Our target is a BON domain-containing protein from an unclassified Flavobacterium, or possibly one domain of it: MNAKKLSIGLLMVAAIATSCKSSTEKDAAAKMTIEKTLDAGVNVMVKDGVATISGVFTDEAAREKTLKDIKATAGIKSVDDQTSLAQAPAIPSPEAIIIHADDQLNSDLKTVLSSFPNVHATVKDGIVTLTGSVERKVLPELMQAVNATHPKKVENQLQIK

Our binder is a nanobody, and it starts out like this: QVQLVESGGGLVQPGRSLRLSCAASGYTVGSGYTAWYRQAPGKQRELVASIFSSGRTAYADSVKGRFTISRDNGKNTVYLQMNSLKPEDTAVYYCNVDFKKYWGQGTQVTVSS

Co-folded model of the target and the binder:
């Protein structure tokens, strides 16, 4: 054991411990404690005893445990959870579903139809209207692509060439 | 039982490349539709790239020219080659087969300077 190494390490630990009196110092100490337990890709910021956690979890149980552990950390008054799960989205509110579903459906269709240049889609209330033209031999693949977006209904107004 | 295992994610600097793999079991990759989706923090999951049984591919505008979906039927594996990564590409990436029916657990991609 190197005595100079131990003296330096002890001094730094003591400095950290004695500096935890202010809210800024308490926040920094809490952040250090929390960061030792966080998975890669998960971040925390602490201000005035409020821990803001962000990132993505792949497991709800791990997320719940992490949030519980943060709430139990000395110096933490509350947790502002900005994390998300890697799983498929939970059931959102009906109004949010309608708005995001049309936007999501339109975005998915734009991507899927990018390899079908003469086909155009419009979306309203989950109903997809297909216009333009497609060769007969391509039609089955096109319909599979459109159905992959899980529309409420498909109105086929395509001309078959 | 169908299982999809994604791998190849990680932390990378902007402008770098990553290659994601999706190894499938209980499903034959070359026989159907396979796609990569991603979900950024606080956003809905979005379709990134698709490969159809015919081999036809399709890409979101945000990744076109930078990402390439491919498959190796012998290894029953689908790939996403991600070049010129941007901070906006930060997300959990999910492999999907059979038109949203089966999903992997996801692999985290973080692009940060």
């Amino acid at each position: 054991m190197n005595a100079k190494k131990l003296s330096i390490g002890l001094l730094m630990v003591a400095a950290i411990a004695t500096s935890c009196k202010s809210s800024t110092e308490k926040d920094a100490a809490a952040k250090m404690t929390i960061e030792k337990t966080l998975d890669a890709g998960v971040n925390v910021m602490v201000k005035d005893g409020v821990a803001t956690i962000s990132g993505v979890f792949t497991d709800e149980a791990a997320r719940e445990k992490t949030l519980k552990d943060i709430k139990a950390t000395a110096g933490i008054k509350s947790v502002d959870d900005q994390t998300s799960l890697a799983q498929a989205p939970a059931i959102p509110s009906p109004e949010a579903i309608i708005i995001h579903a049309d936007d999501q459906l339109n975005s998915d269709l734009k991507t899927v139809l990018s390899s079908f240049p003469n086909v155009h889609a419009t979306v309203k209330d989950g109903i997809v209207t297909l216009t333009g033209s497609v060769e007969r031999k391509v039609l089955p693949e096109l319909m599979q692509a459109v159905n992959a977006t899980h529309p409420k209904k498909v109105e086929n107004q395509l001309q078959i060439k | 039982q169908v299982q999809l295992v994604e791998s190849g994610g990680g932390l990378v600097q902007p402008g770098r490349s990553l290659r994601l793999s999706c190894a499938a079991s209980g499903y034959t990759v070359g026989s159907g539709y396979t796609a990569w989706y991603r979900q950024a923090p606080g956003k809905q999951r979005e379709l990134v790239a698709s490969i159809f049984s015919s081999g036809r591919t399709a890409y979101a505008d945000s990744v076109k020219g930078r990402f390439t979906i491919s498959r190796d039927n012998g290894k029953n594996t689908v790939y996403l080659q991600m070049n010129s990564l941007k901070p906006e590409d930060t997300a959990v990436y999910y492999c999907n087969v059979d038109f949203k029916k089966y999903w992997g657990q996801g692999t985290q991609v973080t692009v940060s300077s």

The site we care about is mostly helical. One stretch of the target runs from Gln104 through Asp108, Lys110, Thr111, Val112 and Ser114 into a loop carrying Ser115 and Phe116. Another contributes Val138, Glu141, Leu142, Gln144, Ala145 and Ala148, and the loop residues Ile91 and Pro92 complete the site.

Every structure and outcome here is a prediction from a structural model, plausible but untested by experiment. Residues are numbered sequentially along each chain, without an antibody numbering scheme. Mutations are always in the nanobody, and each mutant is built on and compared with the best so far, the working design. At the outset, the model cannot place the nanobody on the target with confidence.

We begin with Ser54 to Glu in CDR2 and Phe99 to Leu in CDR3, and the ranking is essentially unchanged. Adding a negative charge and trading a ring for a branched chain leaves the placement as uncertain as before, so we keep the starting sequence.

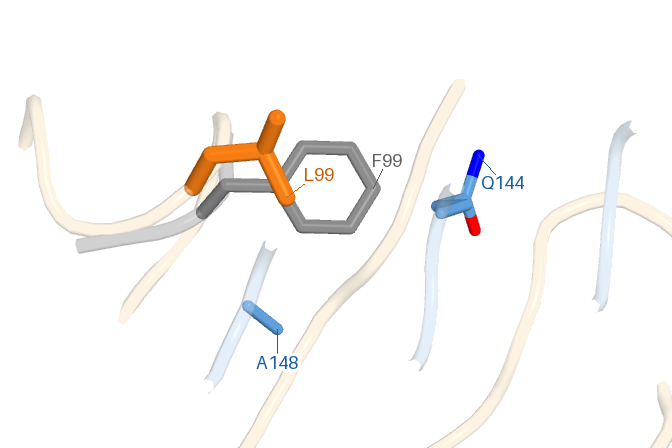
Phe99 to Leu is shown with target Gln144 and Ala148, with the old side chain in gray, the new one in orange and the target's residues in blue. Here and below, any dashes link polar atoms that lie close in one sampled model; only those that persist from model to model count as bonds in the text.

Next come Ala58 to Tyr and Phe99 to His. This mutant ranks lower. Position 58 becomes much bulkier and position 99 more polar, but with no reliable pose on either side, contacts cannot tell us why it falls.

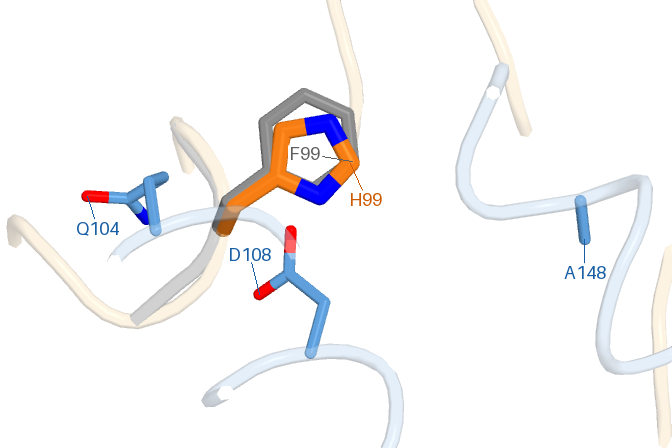
Phe99 to His is shown with target Gln104, Asp108 and Ala148.

Changing Tyr33, Ser54 and Arg56 all to Lys is predicted to diminish binding. The loops lose an aromatic ring and gain positive charge. Again there is no dependable interface to interpret.

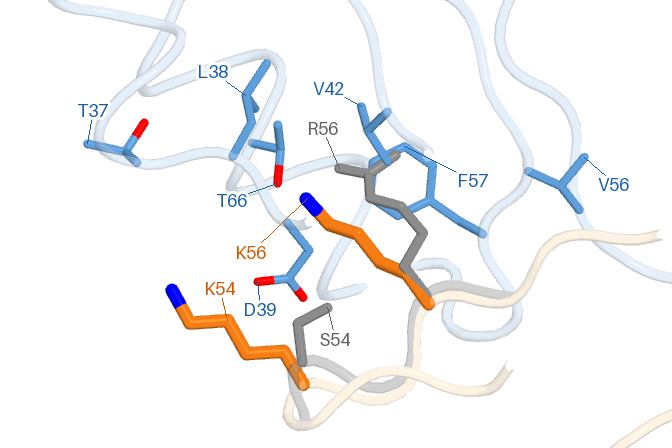
Arg56 to Lys and Ser54 to Lys appear with target residues including Thr37, Leu38, Asp39 and Phe57.

Now take Arg56 to His with Lys100 to Asn. The pair is predicted to boost binding greatly, and it becomes the working design. We also have a pose to read: His56 rests against target Phe116, and Asn100 makes a hydrogen bond to the backbone of target Ala148. A short, neutral amide may suit a close approach to that helix better than a long, charged lysine does. Since the mutations arrive together, though, we cannot divide the credit.

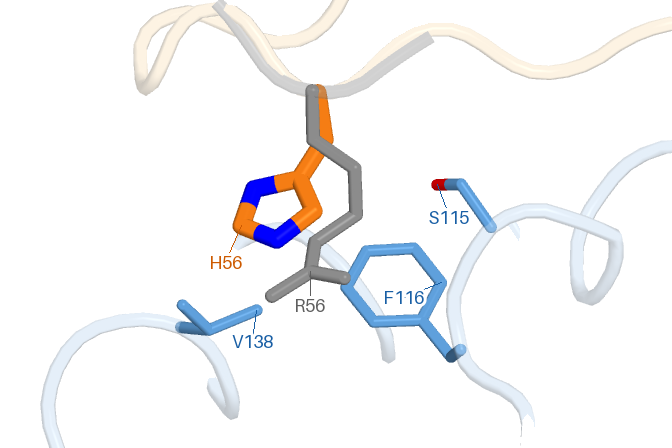
Arg56 to His is shown with target Ser115, Phe116 and Val138.

On that background, Thr28 to Ser, Ala58 to Asn and Asn100 to Pro rank far lower. Thr28 has no lasting contact to lose, but Ala58 sits against target Val112 and Asn100 bonds to target Ala148. The mutant can no longer be placed reliably. Proline cannot donate a hydrogen bond and constrains the loop, while Asn58 may be too large for its spot.

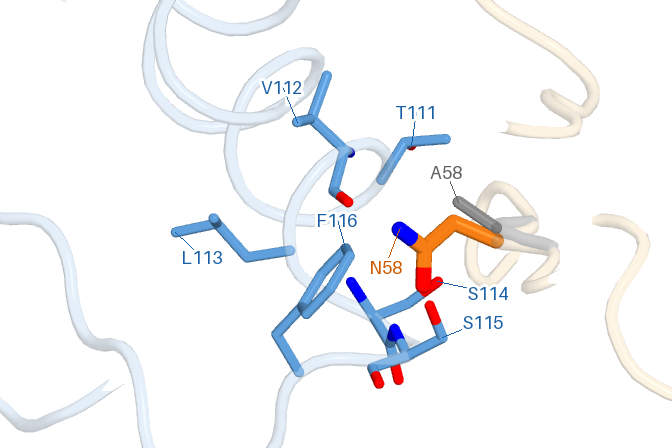
Ala58 to Asn is shown with the target stretch from Thr111 to Phe116.

Gly32 to Arg, Tyr33 to Phe and Phe52 to Ile together are predicted to diminish binding sharply. In the working design, Gly32 just grazes target Glu141, Tyr33 lies on target Ala145, and Phe52 reaches across target Phe116, Glu141 and Ala145. The mutant has no trustworthy pose. Losing the ring that spans both stretches of the site is a plausible cause, as is putting a long arginine where there was no side chain.

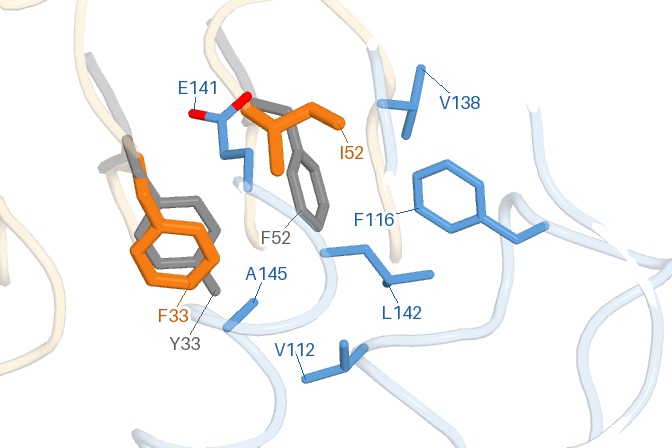
Phe52 to Ile and Tyr33 to Phe appear with target residues including Phe116, Glu141, Leu142 and Ala145.

With Tyr33 to Val and Thr57 to Val, the mutant ranks much lower, and its placement becomes uncertain. Valine probably lacks the reach to cover target Ala145 as tyrosine does. Thr57 bonds to target Ser115 through its own backbone, which valine could in principle do too, so any cost there would be indirect.

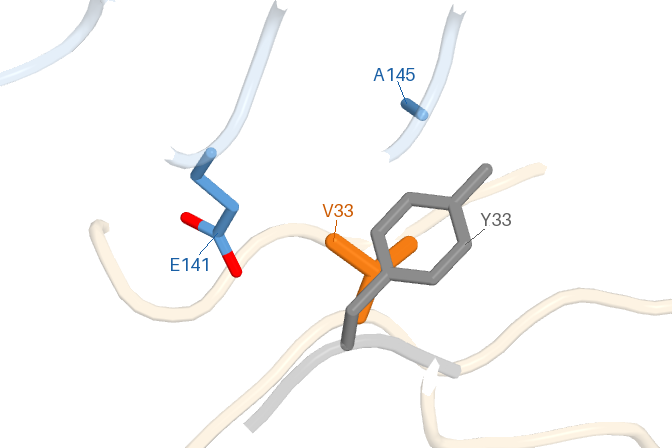
Tyr33 to Val is shown with target Glu141 and Ala145.

The next mutant combines Tyr33 to Trp, His56 back to Arg, and Ala58 to Ser. It ranks higher and takes over as the working design. The pose shifts, and Trp33 keeps the contact with target Ala145, extends to Ala148, and uses its backbone to hydrogen-bond to Glu141. Arg56 still meets target Phe116, but also lies along Ser115 and bonds to its backbone. Ser58 stays against target Val112, and the nanobody's framework Leu47 gains contact with target Asp108.

The broader ring and the longer hydrogen-bond donor both look useful, although neither is tested alone. Notice also that Arg56 is the starting residue. Its return hints that Asn100, which we keep, matters more than His56 in the earlier gain.

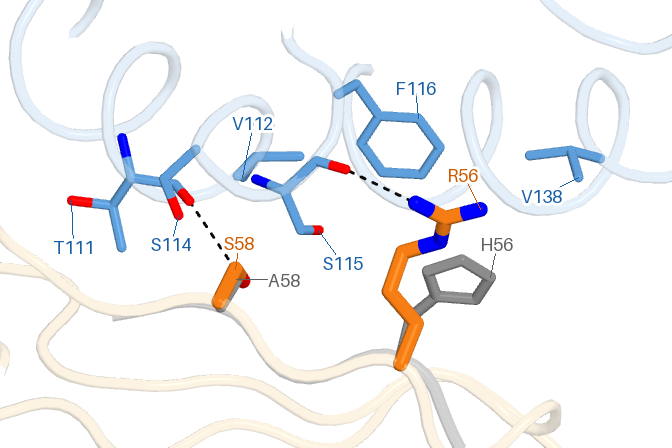
Ala58 to Ser and His56 to Arg appear with target residues including Val112, Ser115 and Phe116.

From here, Phe52 to Tyr, Arg56 to Lys and Ser58 to Lys are predicted to diminish binding greatly, and the model settles on no clear pose. In the working design, Phe52 also touches target Leu142, in a largely nonpolar patch where a hydroxyl may be unwelcome. Lysine lacks the flat guanidinium group that Arg56 offers target Ser115 and Phe116, and at position 58 it probably crowds target Val112.

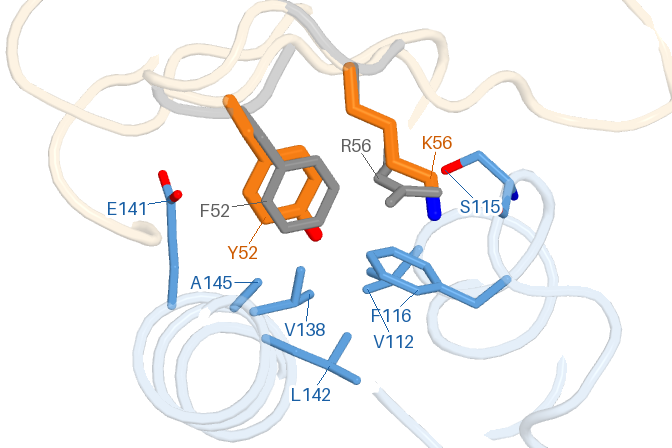
Phe52 to Tyr and Arg56 to Lys appear with target residues including Ser115, Phe116, Glu141 and Leu142.

Phe52 to Ile with Tyr59 to Arg ranks far lower. This time we have a shifted pose to inspect. Arg59 preserves the bond from its backbone to target Ser114, but Ile52 touches only target Glu141, giving up Phe116, Leu142 and Ala145. The nanobody's Trp33 and Ser53 lose their backbone bonds to target Glu141, and Trp33 leaves Ala145. New contacts, from nanobody Ser54 to target Glu141 and from nanobody Phe99 to target Ala148, evidently do not compensate. This suggests that the flat ring at 52 helps seat its neighbours, though Arg59 may contribute to the shift.

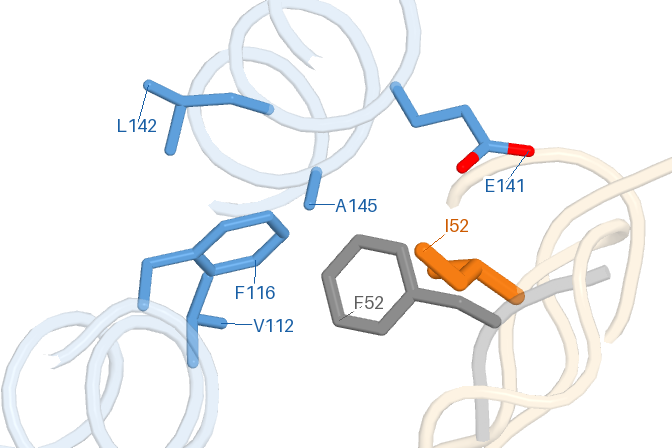
Phe52 to Ile is shown with target Val112, Phe116, Glu141, Leu142 and Ala145.

Now consider Thr34 to Ser and Ser58 to Ala, which are predicted to diminish binding steeply. Position 34 has no persistent target contact either way. Where Ser58 sits against target Val112, Ala58 only brushes it, along with Thr111, Ser114 and Ser115. The pose moves, so that nanobody Trp33 loses target Glu141 and Ala145, and nanobody Phe52 loses target Leu142. Alanine does serve at 58 in the previous working design, so we should not simply blame the missing hydroxyl. Thr34 might be supporting the shape of CDR1.

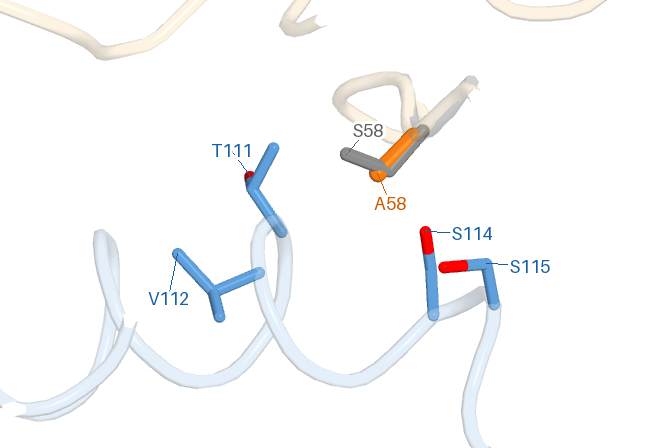
Ser58 to Ala is shown with target Thr111, Val112, Ser114 and Ser115.

The mutant carrying Ser53 to Ile, Arg56 to Gln and Ser58 to Tyr ranks much lower and has no convincing placement. Ser53 holds target Glu141 through both backbone and side chain, and isoleucine has no hydroxyl to offer that carboxylate. Glutamine may fall short of target Ser115 and Phe116, while tyrosine may not fit beside Val112.

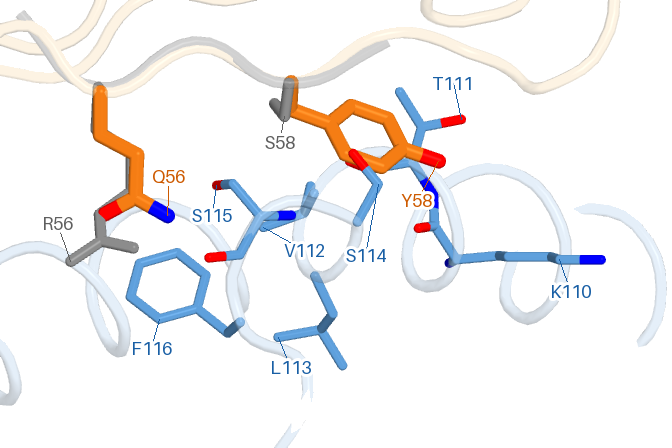
Ser58 to Tyr and Arg56 to Gln appear with the target stretch from Lys110 to Phe116.

For Phe52 to Asn, Thr57 to Ser and Phe99 to Asp, predicted binding is greatly diminished, with no reliable pose. Phe99 normally lies against target Glu141, Gln144 and Ala145, sharing that helix with nanobody Phe52. Both rings give way to small polar groups, and Asp99 could repel target Glu141. Serine at 57 looks milder, since the bond to target Ser115 comes from the nanobody's backbone.

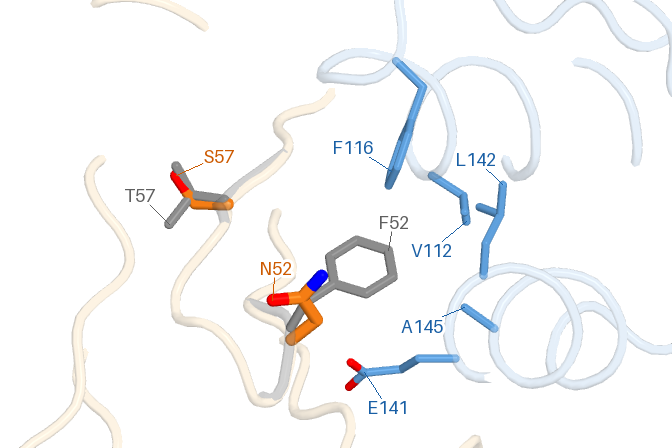
Phe52 to Asn and Thr57 to Ser appear with target Val112, Phe116, Glu141, Leu142 and Ala145.

Then we have Ser58 to Asp and Phe99 to Arg, a combination that ranks far lower. You might expect Arg99 to pair with target Glu141, but no dependable pose emerges to support that. The loss of the ring's packing could be responsible, or the cost of placing a charge against the target's hydrophobic Val112.

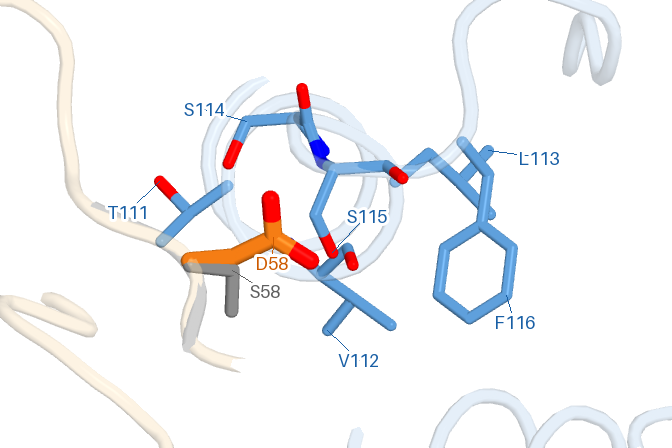
Ser58 to Asp is shown with the target stretch from Thr111 to Phe116.

Arg56 to Gly, Ser58 to Asn and Lys101 to Leu are predicted to diminish binding by a wide margin, leaving the pose unresolved. Lys101 has no regular partner on the target, so suspicion falls on the other two. Glycine removes the whole side chain that engages target Ser115 and Phe116, and asparagine again adds polar bulk next to Val112.

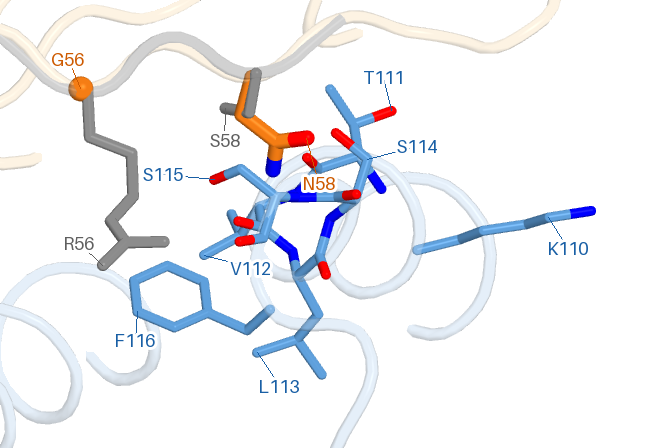
Ser58 to Asn and Arg56 to Gly appear with the target stretch from Lys110 to Phe116.

With Ser31 to Thr, Ser58 to Ala and Asn100 to Lys, the design ranks much lower and cannot be placed with confidence. Ser31 makes no stable contact, whereas Ser58 meets target Val112, and Asn100 both touches target Ala148 and bonds to its backbone. Every sequence we have seen with Lys100 lacks a clear pose, which supports a role for asparagine without isolating it.

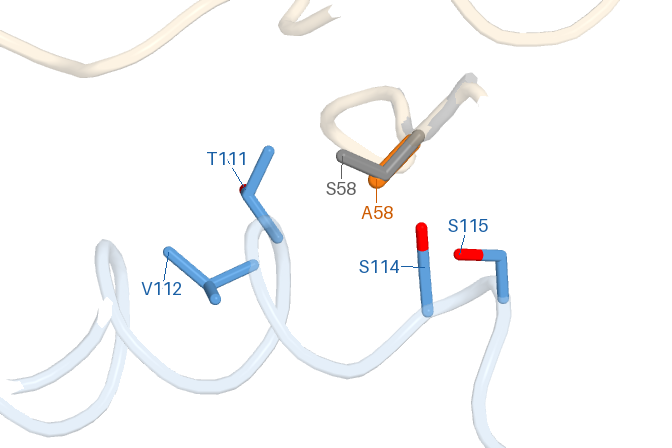
Ser58 to Ala is shown with target Thr111, Val112, Ser114 and Ser115.

Phe52 to Tyr with Asn100 to Leu is predicted to diminish binding greatly. In a shifted pose, Tyr52 retains target Phe116, Glu141 and Ala145 but misses Leu142. Leu100, with no amide for target Ala148, rests on target His150 instead. Target Glu141 changes partners, gaining a hydrogen bond from the nanobody's Ser54 and a salt bridge from Arg56 while losing its bonds to Trp33 and Ser53. Either mutation could drive this, and the new salt bridge apparently does not repay the losses.

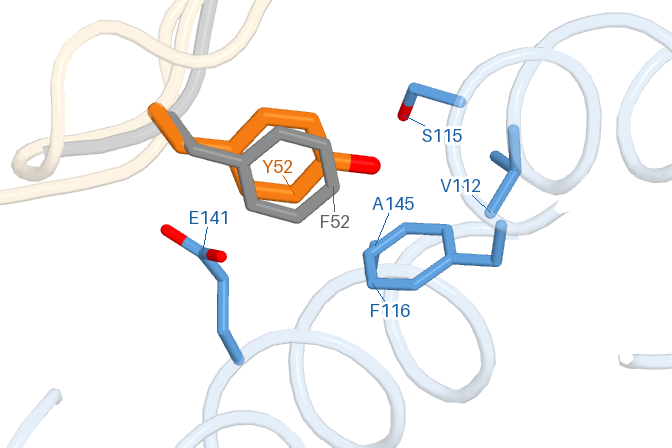
Phe52 to Tyr is shown with target Val112, Ser115, Phe116, Glu141 and Ala145.

So the best design overall differs from the start by Tyr33 to Trp, Ala58 to Ser and Lys100 to Asn. It ranks far higher than the starting nanobody, although its predicted interface is only moderately confident. Here is its sequence: QVQLVESGGGLVQPGRSLRLSCAASGYTVGSGWTAWYRQAPGKQRELVASIFSSGRTSYADSVKGRFTISRDNGKNTVYLQMNSLKPEDTAVYYCNVDFNKYWGQGTQVTVSS

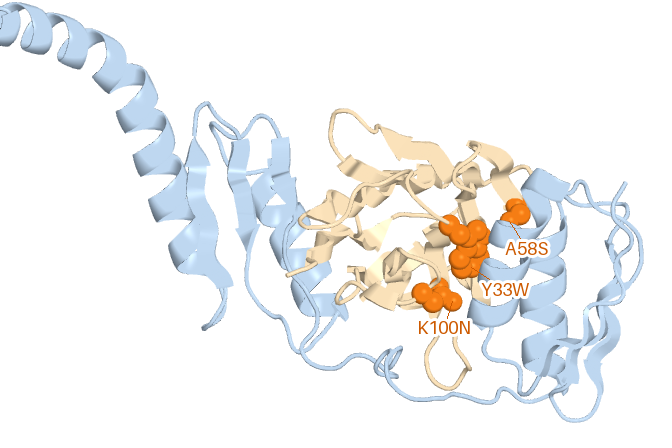
The whole final complex is shown with the target in pale blue, the nanobody in pale orange and the side chains that differ from the start as orange spheres.

What, then, does this target want? The predictions favor aromatic side chains over its helix from Glu141 to Ala148: tryptophan at nanobody position 33, phenylalanine at 99, and phenylalanine at 52, bridging to target Phe116. Around them, they favor well-placed hydrogen-bond donors, with Ser53 facing target Glu141, Asn100 at the backbone of target Ala148, and Arg56 along target Ser115 and Phe116. Position 58 does best small, with serine against target Val112.

The rest of the modelled interface relies largely on the nanobody's backbone, with Arg45, Leu47, Thr57 and Tyr59 bonding to target Gln104, Asp108, Ser115 and Ser114 respectively. Framework Asp61 adds a salt bridge to target Lys110.

The predictions argue against bulk or charge at 58, smaller or more polar replacements for the aromatics, and lysine, proline or leucine at 100. Because every mutant carries several mutations, each of these preferences remains an inference from combinations.